The target is the bacterial mobilisation domain-containing protein from Thalassospira, or possibly one domain of it.

Target sequence: MKNKTIRFRITSEQYAQILKSASNSSKNLSEWIRESLKISSDRNLVERRLQYVSEVQNLSRQISLIGNNINQVARLANAKREFQQIEEFSSVLDSIREKVRELR

Starting minibinder: SDEEQAEALLRFFKFLYRFFMELIEELEEIVEEKEEELEEDDDEDIEEEIRALKPFIRLIRYHARNAKRYAEEIEEDNS

In silico complex, binder last:
């Protein structure tokens, strides 16, 4: 049931453009506005979805970099630099943990 | 000493294993919550998110298994 009203002022040019667009679509003004709001809301959801997938892909790349470095860390030569690498490593791991929490 | 370095590497790989398993646990909870939302209402956005999360969980599990294997190899070499 439609029981909410929204009011705002627009310019005469904006009004003429909206009337023309609604008429070209064979819709009254109210129908055109409601459909346009739905399309804009759907576009924002698509943009959020693309950001979500992109962040998961970015996290996947970071996890792969850590995994590929496991062999390097296993070597004794890298153990001599272990203290410095552990600090950089810890920062990356903390960032990953935080971003995973944001995927909720 | 070689023993001290082996112990440090063992702690490091055990730490990585725990880190990966904790991420998996949290991600599996997220997927479960999203699957419950799909039961109530079809949602293309939620379906796409689940499709992205599952390969990510599999990737993390692969690297967790590697970290565990390296830790086991160190323990065998020092037994």
């Amino acid at each position: 049931m439609k029981n909410k009203t929204i009011r705002f002022r627009i310019t005469s040019e904006q009004y003429a453009q909206i009337l023309k667009s609604a008429s070209n679509s064979s819709k009254n003004l109210s129908e055109w506005i409601r459909e346009s709001l739905k399309i804009s809301s759907d576009r924002n959801l698509v943009e959020r979805r693309l950001q979500y997938v992109s962040e998961v892909q970015n996290l996947s790349r970071q996890i792969s970099l850590i995994g590929n470095n496991i062999n390097q860390v296993a070597r004794l030569a890298n153990a001599k630099r272990e203290f410095q690498q552990i600090e950089e490593f810890s920062s990356v791991l903390d960032s990953i943990r935080e971003k995973v929490r944001e995927l909720r | 000493s070689d023993e001290e370095q082996a112990e440090a590497l063992l702690r490091f790989f055990k730490f990585l294993y725990r880190f990966f398993m904790e991420l998996i646990e949290e991600l599996e909870e997220i997927v479960e919550e999203k699957e419950e939302e799909l039961e109530e209402d079809d949602d293309e956005d939620i379906e796409e998110e689940i499709r992205a999360l599952k390969p990510f969980i599999r990737l993390i599990r692969y690297h967790a298994r590697n970290a565990k294997r390296y830790a086991e190899e160190i323990e065998e070499d020092n037994s």

All structures and binding effects described here were computed, and none was measured in an experiment.

The first variant changed the binder by Phe20Leu + Glu44Asp + Phe56Leu. Both phenylalanines had rested against the target's Ile63, Phe56 also covered Val56, Leu59 and Ser60, and Glu44 had grazed Arg49. Predicted binding was weaker, so the starting design was kept. Leu20 hardly reached Ile63, Leu56 lost it, and Asp44 had no stable partner. Shorter side chains probably left this hydrophobic patch underfilled, though no single substitution can be blamed.

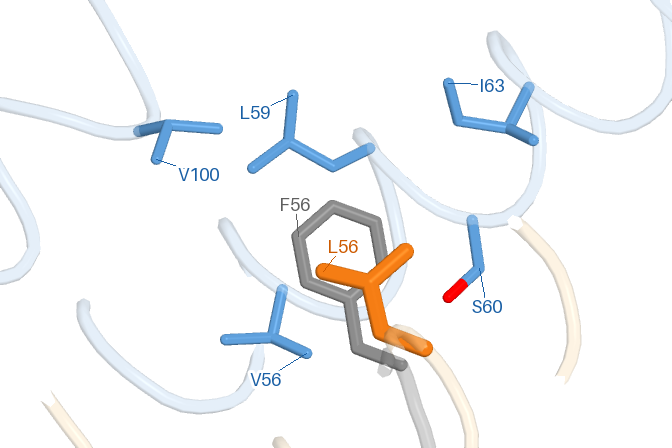
Phe56Leu near the target's Val56, Leu59, Ser60 and Ile63, with the old side chain gray, the new one orange and target residues blue. These views use one predicted model apiece and draw its polar contacts as dashes; the text goes by what most predictions agree on, which may be fewer bonds.

In Phe19Gln + Asp45Ala + Tyr70His, the binder's Phe19 had lain against the target's Leu93, Ile96 and Arg97, and Asp45 had formed a salt bridge with Arg49. Tyr70 had touched Ile70 and hydrogen-bonded to Asn71. The combination was predicted to be advantageous and became the best design so far. Gln19 kept Leu93 and hydrogen-bonded to Arg97, Ala45 still touched Arg49, and His70 added Ala74 to the tyrosine's contacts. Glutamine may suit a site that is part greasy and part charged, but the three effects could not be separated.

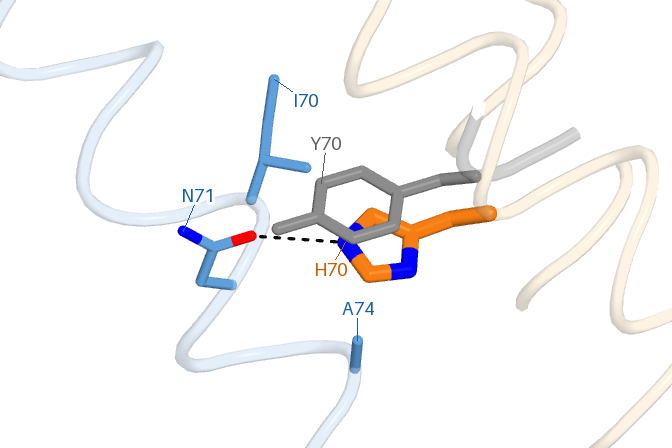
Tyr70His beside the target's Ile70, Asn71 and Ala74.

Phe12Tyr added a hydroxyl to a ring in the binder's first helix that sat among the target's Val73, Glu82, Ile86 and Phe89. This was expected to enhance affinity and was carried forward. Tyr12 hydrogen-bonded to Asn69 and nestled against Ile70, Val73, Ile86 and Phe89, while the binder's Leu9 reached Phe83. Gaining a polar partner while keeping hydrophobic packing was the likely benefit.

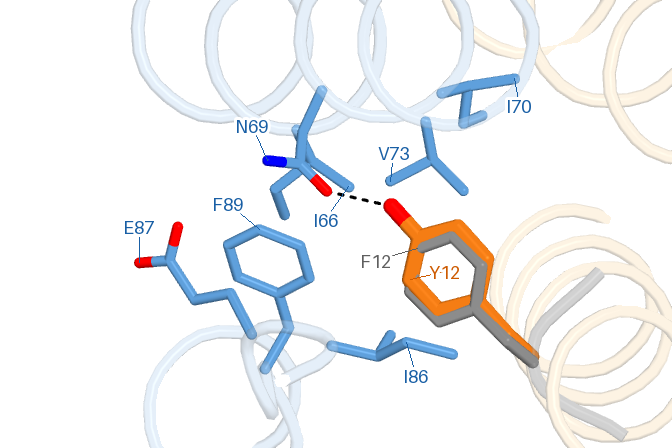
Phe12Tyr among the target's Asn69, Ile70, Val73, Ile86 and Phe89.

Near the binder's N-terminus, Gln5Met replaced a residue that leaned on the target's Glu82. The variant was predicted to bind far worse and was dropped. Met5 lay against Ala79 and Lys80 instead, and the binder's Phe20 lost Ile66. Methionine may be a poor match for this highly charged stretch, although the contacts did not explain so large a loss.

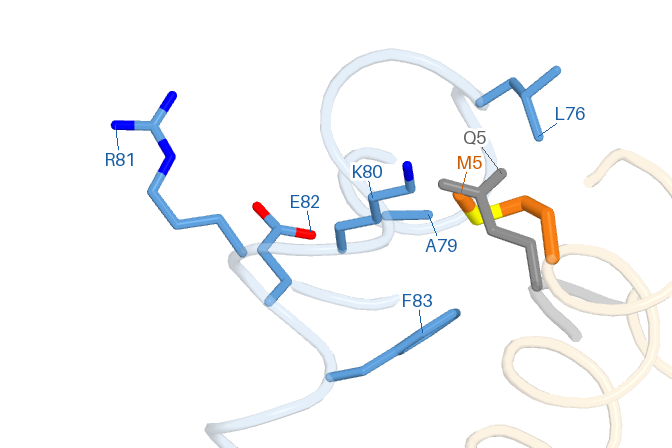
Gln5Met near the target's Ala79, Lys80 and Glu82.

Tyr12Gln + Leu16Tyr + Ile30Met altered three residues along the binder's first helix. Tyr12 had held its bond to the target's Asn69 and its hydrophobic neighbors, Leu16 had touched Ile66 and Ile70, and Ile30 had met Val100 and Arg104. Predicted binding was stronger, making this the best design so far.

Tyr16 spanned Ile66, Ile70, Ile86, Phe89 and Leu93 and hydrogen-bonded to the backbone of Glu87. Gln12 bonded to the backbone of Ile86, Met30 added Leu103, and the binder's Asp2 and Ala6 settled against Phe83. The ring at position 16, one helical turn along, seemed to take over much of the packing from position 12, though the gain belonged to the set as a whole.

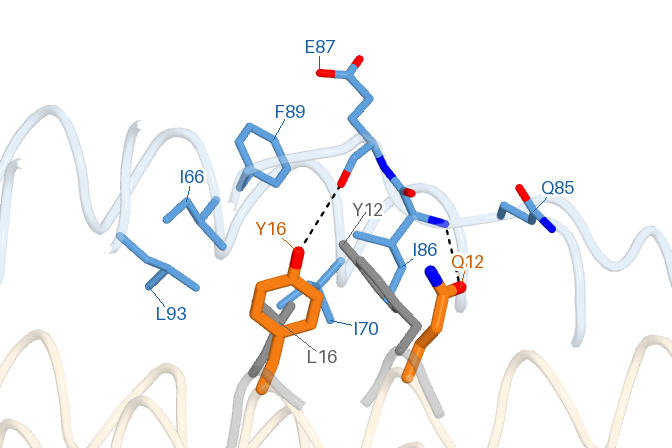
Leu16Tyr and Tyr12Gln with the target's Ile66, Ile70, Ile86, Glu87, Phe89 and Leu93.

Next came Glu22Lys + Met30Trp + Glu49Val. The binder's Glu22 had paired with the target's Arg97, Met30 had lain across Val100, Leu103 and Arg104, and Glu49 had rested on Tyr52. The set was predicted to be severely damaging and was discarded. No reliable bound arrangement emerged, so there were no new contacts to read. Lysine could have repelled Arg97, tryptophan could have been too bulky, or the lost Glu49 could have mattered.

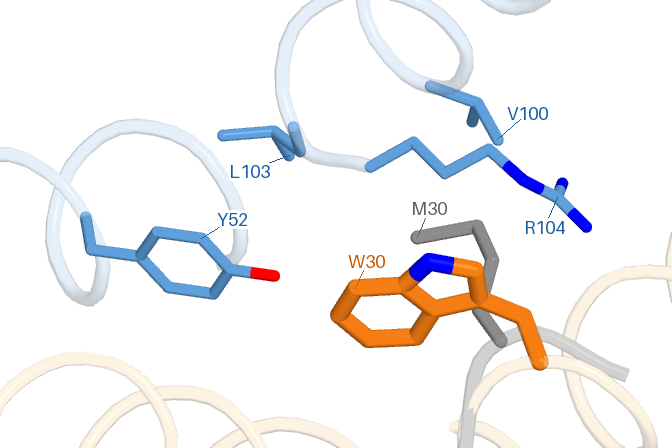
Met30Trp, overlaid on the earlier design's pose, near the target's Val100, Leu103 and Arg104.

Phe20Glu + Lys34Arg + Ala45Lys placed a charge at each site. The binder's Phe20 had covered the target's Ile63, Ile66 and Ile70, Lys34 had brushed Tyr52, Leu103 and Arg104, and Ala45 had touched Arg49. The changes were expected to reduce affinity sharply and were not kept. Glu20 left all three isoleucines for Leu93, while the other two positions kept their partners. A carboxylate in a hydrophobic patch was the likeliest problem, though lysine beside Arg49 may have contributed.

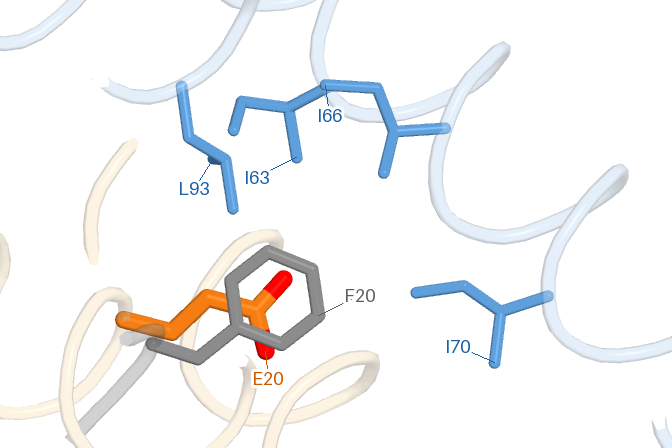
Phe20Glu with the target's Ile63, Ile66, Ile70 and Leu93.

Before Leu9Val + Phe13Gln + Asn66Ser, the binder's Leu9 had contacted the target's Val73, Phe83 and Ile86. Phe13 had contacted Ile70, Ala74 and Ile86, and Asn66 had only skimmed Asn71. Predicted binding was much weaker, and the variant was set aside. Gln13 hydrogen-bonded to the backbone of Ile70 and Ser66 to Asn71, but Val9 reached only Val73 and Ala77, and both positions 9 and 13 lost Ile86. The new bonds apparently could not repay the lost hydrophobic packing.

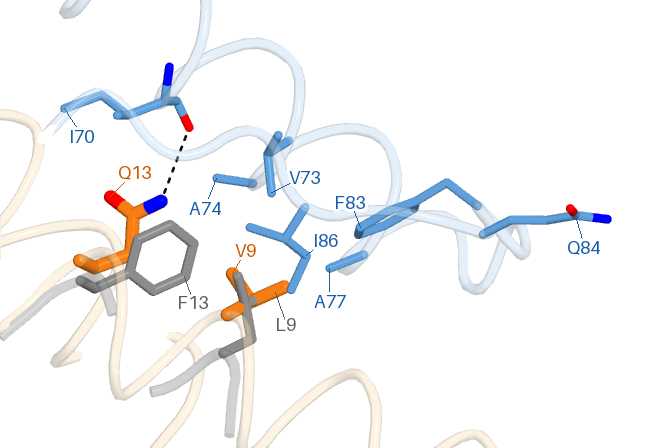
Leu9Val and Phe13Gln near the target's Ile70, Val73, Ala74, Phe83 and Ile86.

Glu29Trp replaced a binder residue that formed a salt bridge with the target's Arg104. It was predicted to be tolerated, and the best design so far stood. Trp29 only grazed the arginine, and the binder's Glu33 lost its bridge to it too. These charge pairs at the edge of the interface probably contributed little.

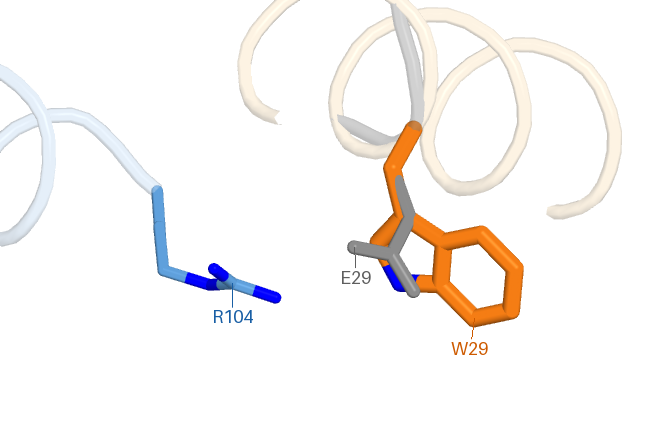
Glu29Trp beside the target's Arg104.

Ala6Ile + Gln19Thr + Glu29Tyr revisited that site along with two others. The binder's Ala6 had touched the target's Phe83, and Gln19 had touched Leu93 while bonding to Arg97. Predicted binding hardly changed, so nothing was adopted. Ile6 kept Phe83, Thr19 kept only Leu93, and Tyr29 found no lasting contact. The hydrogen bond from position 19 therefore looked dispensable.

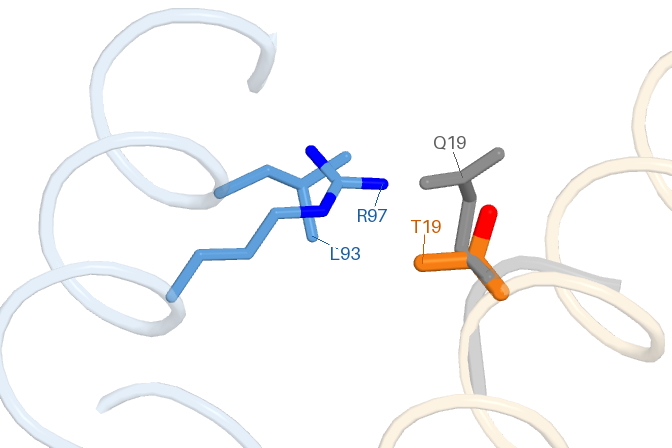
Gln19Thr with the target's Leu93 and Arg97.

Tyr16Lys exchanged the binder ring that linked the target's Ile66, Ile70, Ile86, Phe89 and Leu93 and bonded to the Glu87 backbone. This was expected to hurt badly, and the tyrosine stayed. Lys16 held only Phe89, and the binder's Asp2, Gln5 and Ala6 all came away from Phe83. A slender, charged side chain presumably could not fill this hydrophobic site. Since it was the only substitution, the result pointed directly to position 16 as an anchor.

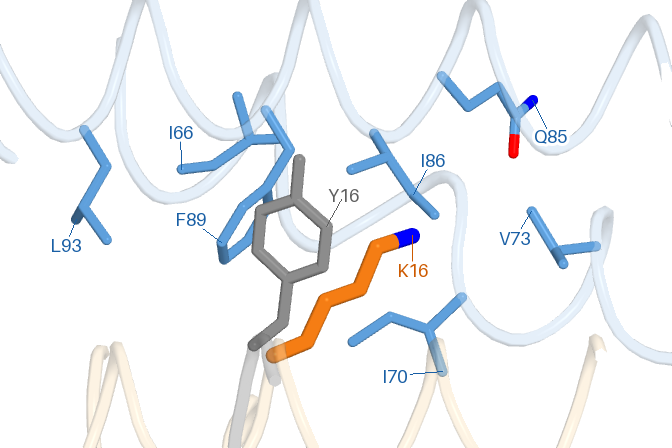
Tyr16Lys among the target's Ile66, Ile70, Ile86, Phe89 and Leu93.

In Glu26Gln + Lys34Met + Glu49Asp, the binder's Glu26 had touched the target's Val100 and paired with Arg104. Lys34 had made only glancing contacts, and Glu49 had lain on Tyr52. The variant was predicted to bind far worse and was rejected. Its placement on the target was too uncertain to interpret. The shared feature with the earlier variant that lacked a reliable pose was the replacement of Glu49, a suggestive but inconclusive link.

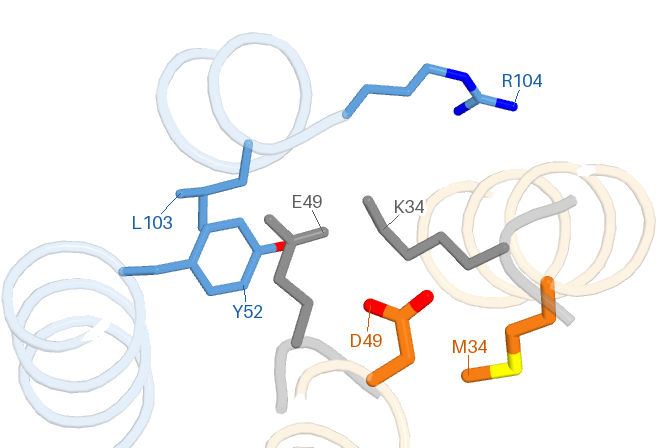
Lys34Met and Glu49Asp, overlaid on the earlier design's pose, near the target's Tyr52, Leu103 and Arg104.

Asp2Tyr + Gln19Tyr + Glu29Ala changed binder residues that had contacted the target's Phe83, Leu93 and Arg97, and Arg104, respectively. The trio was predicted to be neutral and was not taken forward. Tyr19 lay on Leu93 and Arg97 and bonded to the Leu93 backbone, Tyr2 brushed Arg81 and Phe83, and Ala29 had no steady partner. Position 19 seemed to accept quite different side chains that could reach Leu93.

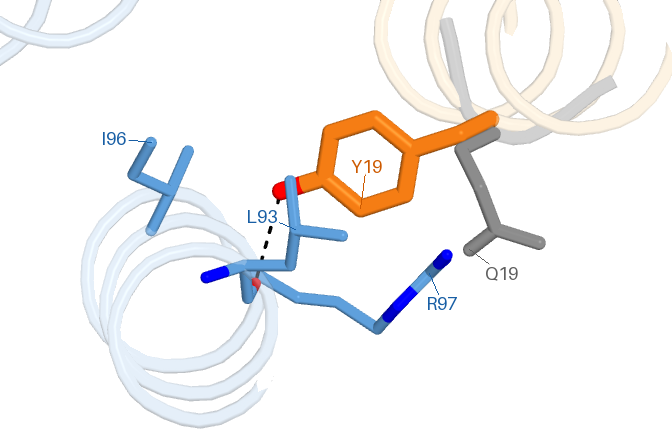
Gln19Tyr with the target's Leu93, Ile96 and Arg97.

At the binder's C-terminal end, Asn78His replaced a residue that scarcely met the target's Arg81. It was expected neither to help nor to hurt, and the asparagine was retained. His78 leaned on Phe83, but this peripheral loop contact evidently added little.

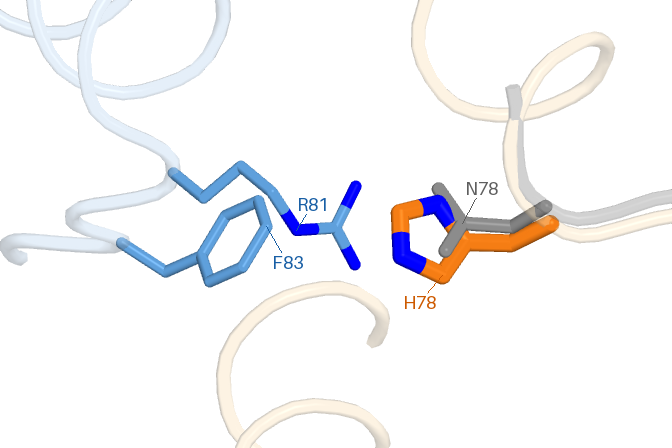
Asn78His near the target's Arg81 and Phe83.

Glu44Met, in the binder's second helix, replaced a salt-bridge partner of the target's Arg49. Predicted affinity stayed about level, leaving the best design so far unchanged. Met44 made only slight contact with the arginine. The binder's Glu48 also paired with Arg49, which may have made this bridge redundant.

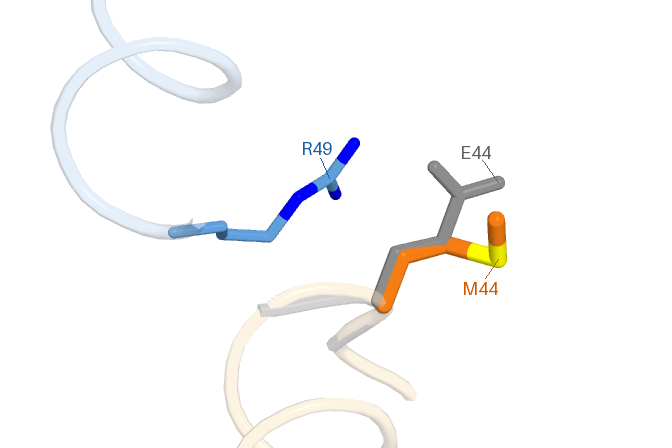
Glu44Met beside the target's Arg49.

Asp2Tyr was then tried alone, at the binder position resting on the target's Phe83. The substitution was predicted to be tolerated, without a gain worth keeping. Tyr2 also lay against Phe83, and the binder's Glu22 lost its bridge to Arg97. An aromatic ring seemed to offer no advantage at the tip of the helix.

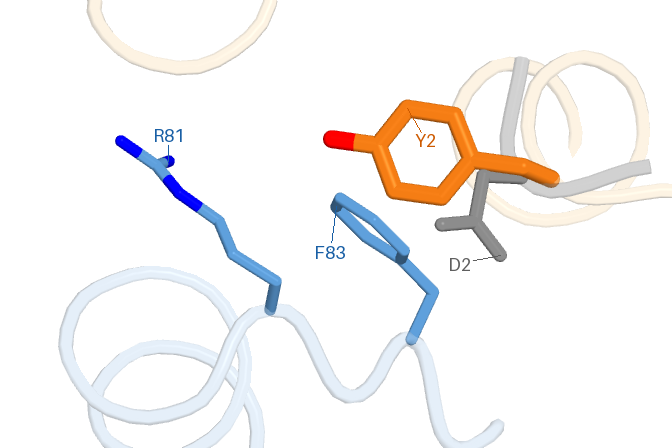
Asp2Tyr near the target's Arg81 and Phe83.

Glu49Met singled out the binder glutamate that rested on the target's Tyr52. It was predicted to be highly damaging, so Glu49 remained. Once more, no dependable complex was modelled. Valine, aspartate and methionine had now all accompanied that result, and methionine alone was sufficient. Both glutamate's length and its charge may matter, but its modest contact did not explain such sensitivity.

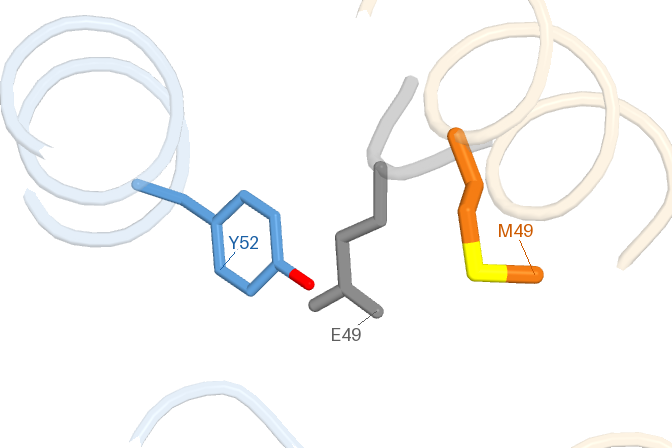
Glu49Met, overlaid on the earlier design's pose, beside the target's Tyr52.

Glu29Ala, on its own, trimmed the binder side chain that paired with the target's Arg104. Predicted binding was essentially unchanged, and the glutamate was kept. Ala29 made no persistent contact. Together with the tryptophan and tyrosine results, this suggested that position 29 was largely free to vary.

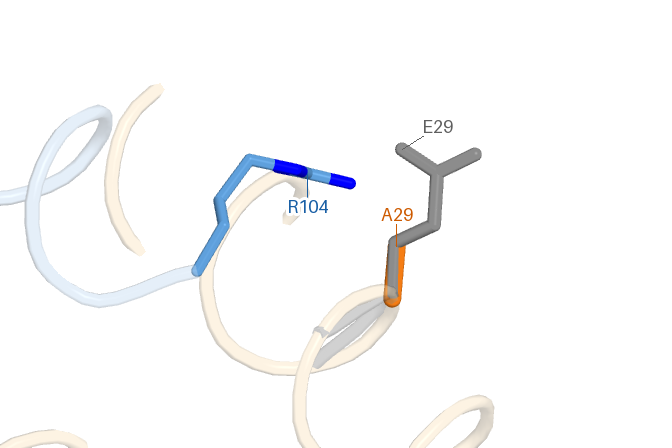
Glu29Ala beside the target's Arg104.

The best design overall came from the fifth variant and carried Phe12Gln + Leu16Tyr + Phe19Gln + Ile30Met + Asp45Ala + Tyr70His relative to the start. It was predicted to bind far better than the starting design, with a confidently modelled interface.

Final sequence: SDEEQAEALLRQFKFYYRQFMELIEELEEMVEEKEEELEEDDDEAIEEEIRALKPFIRLIRYHARNAKRHAEEIEEDNS

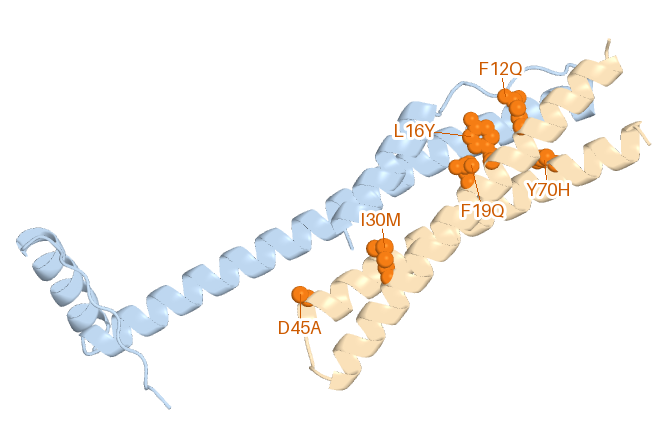
The whole final complex, with the target pale blue, the binder pale orange and side chains that differ from the start as orange spheres.

For this target, the predictions favor large, mostly hydrophobic side chains along the binder's first helix. Tyr16 had the clearest support, joining the target's Ile66 and Ile70 to Ile86, Phe89 and Leu93. Evidence from combined substitutions also favors Leu9 and Phe13 against Val73, Ile70 and Ile86, and Phe20 and Phe56 around Ile63. Met30 covered Val100 and Leu103, though its own contribution was never isolated.

At the borders, the predictions favor hydrogen-bonding side chains, such as tyrosine at binder position 12, or glutamine there when paired with Tyr16. They also favor keeping Gln5 and especially Glu49, for reasons the contacts left unclear. Binder positions 2, 19, 29, 44 and 78 appeared permissive, and the salt bridges from 29 and 44 expendable. The changes to avoid, by these predictions, are putting charge into the hydrophobic center, shrinking its side chains, and giving up its packing for hydrogen bonds.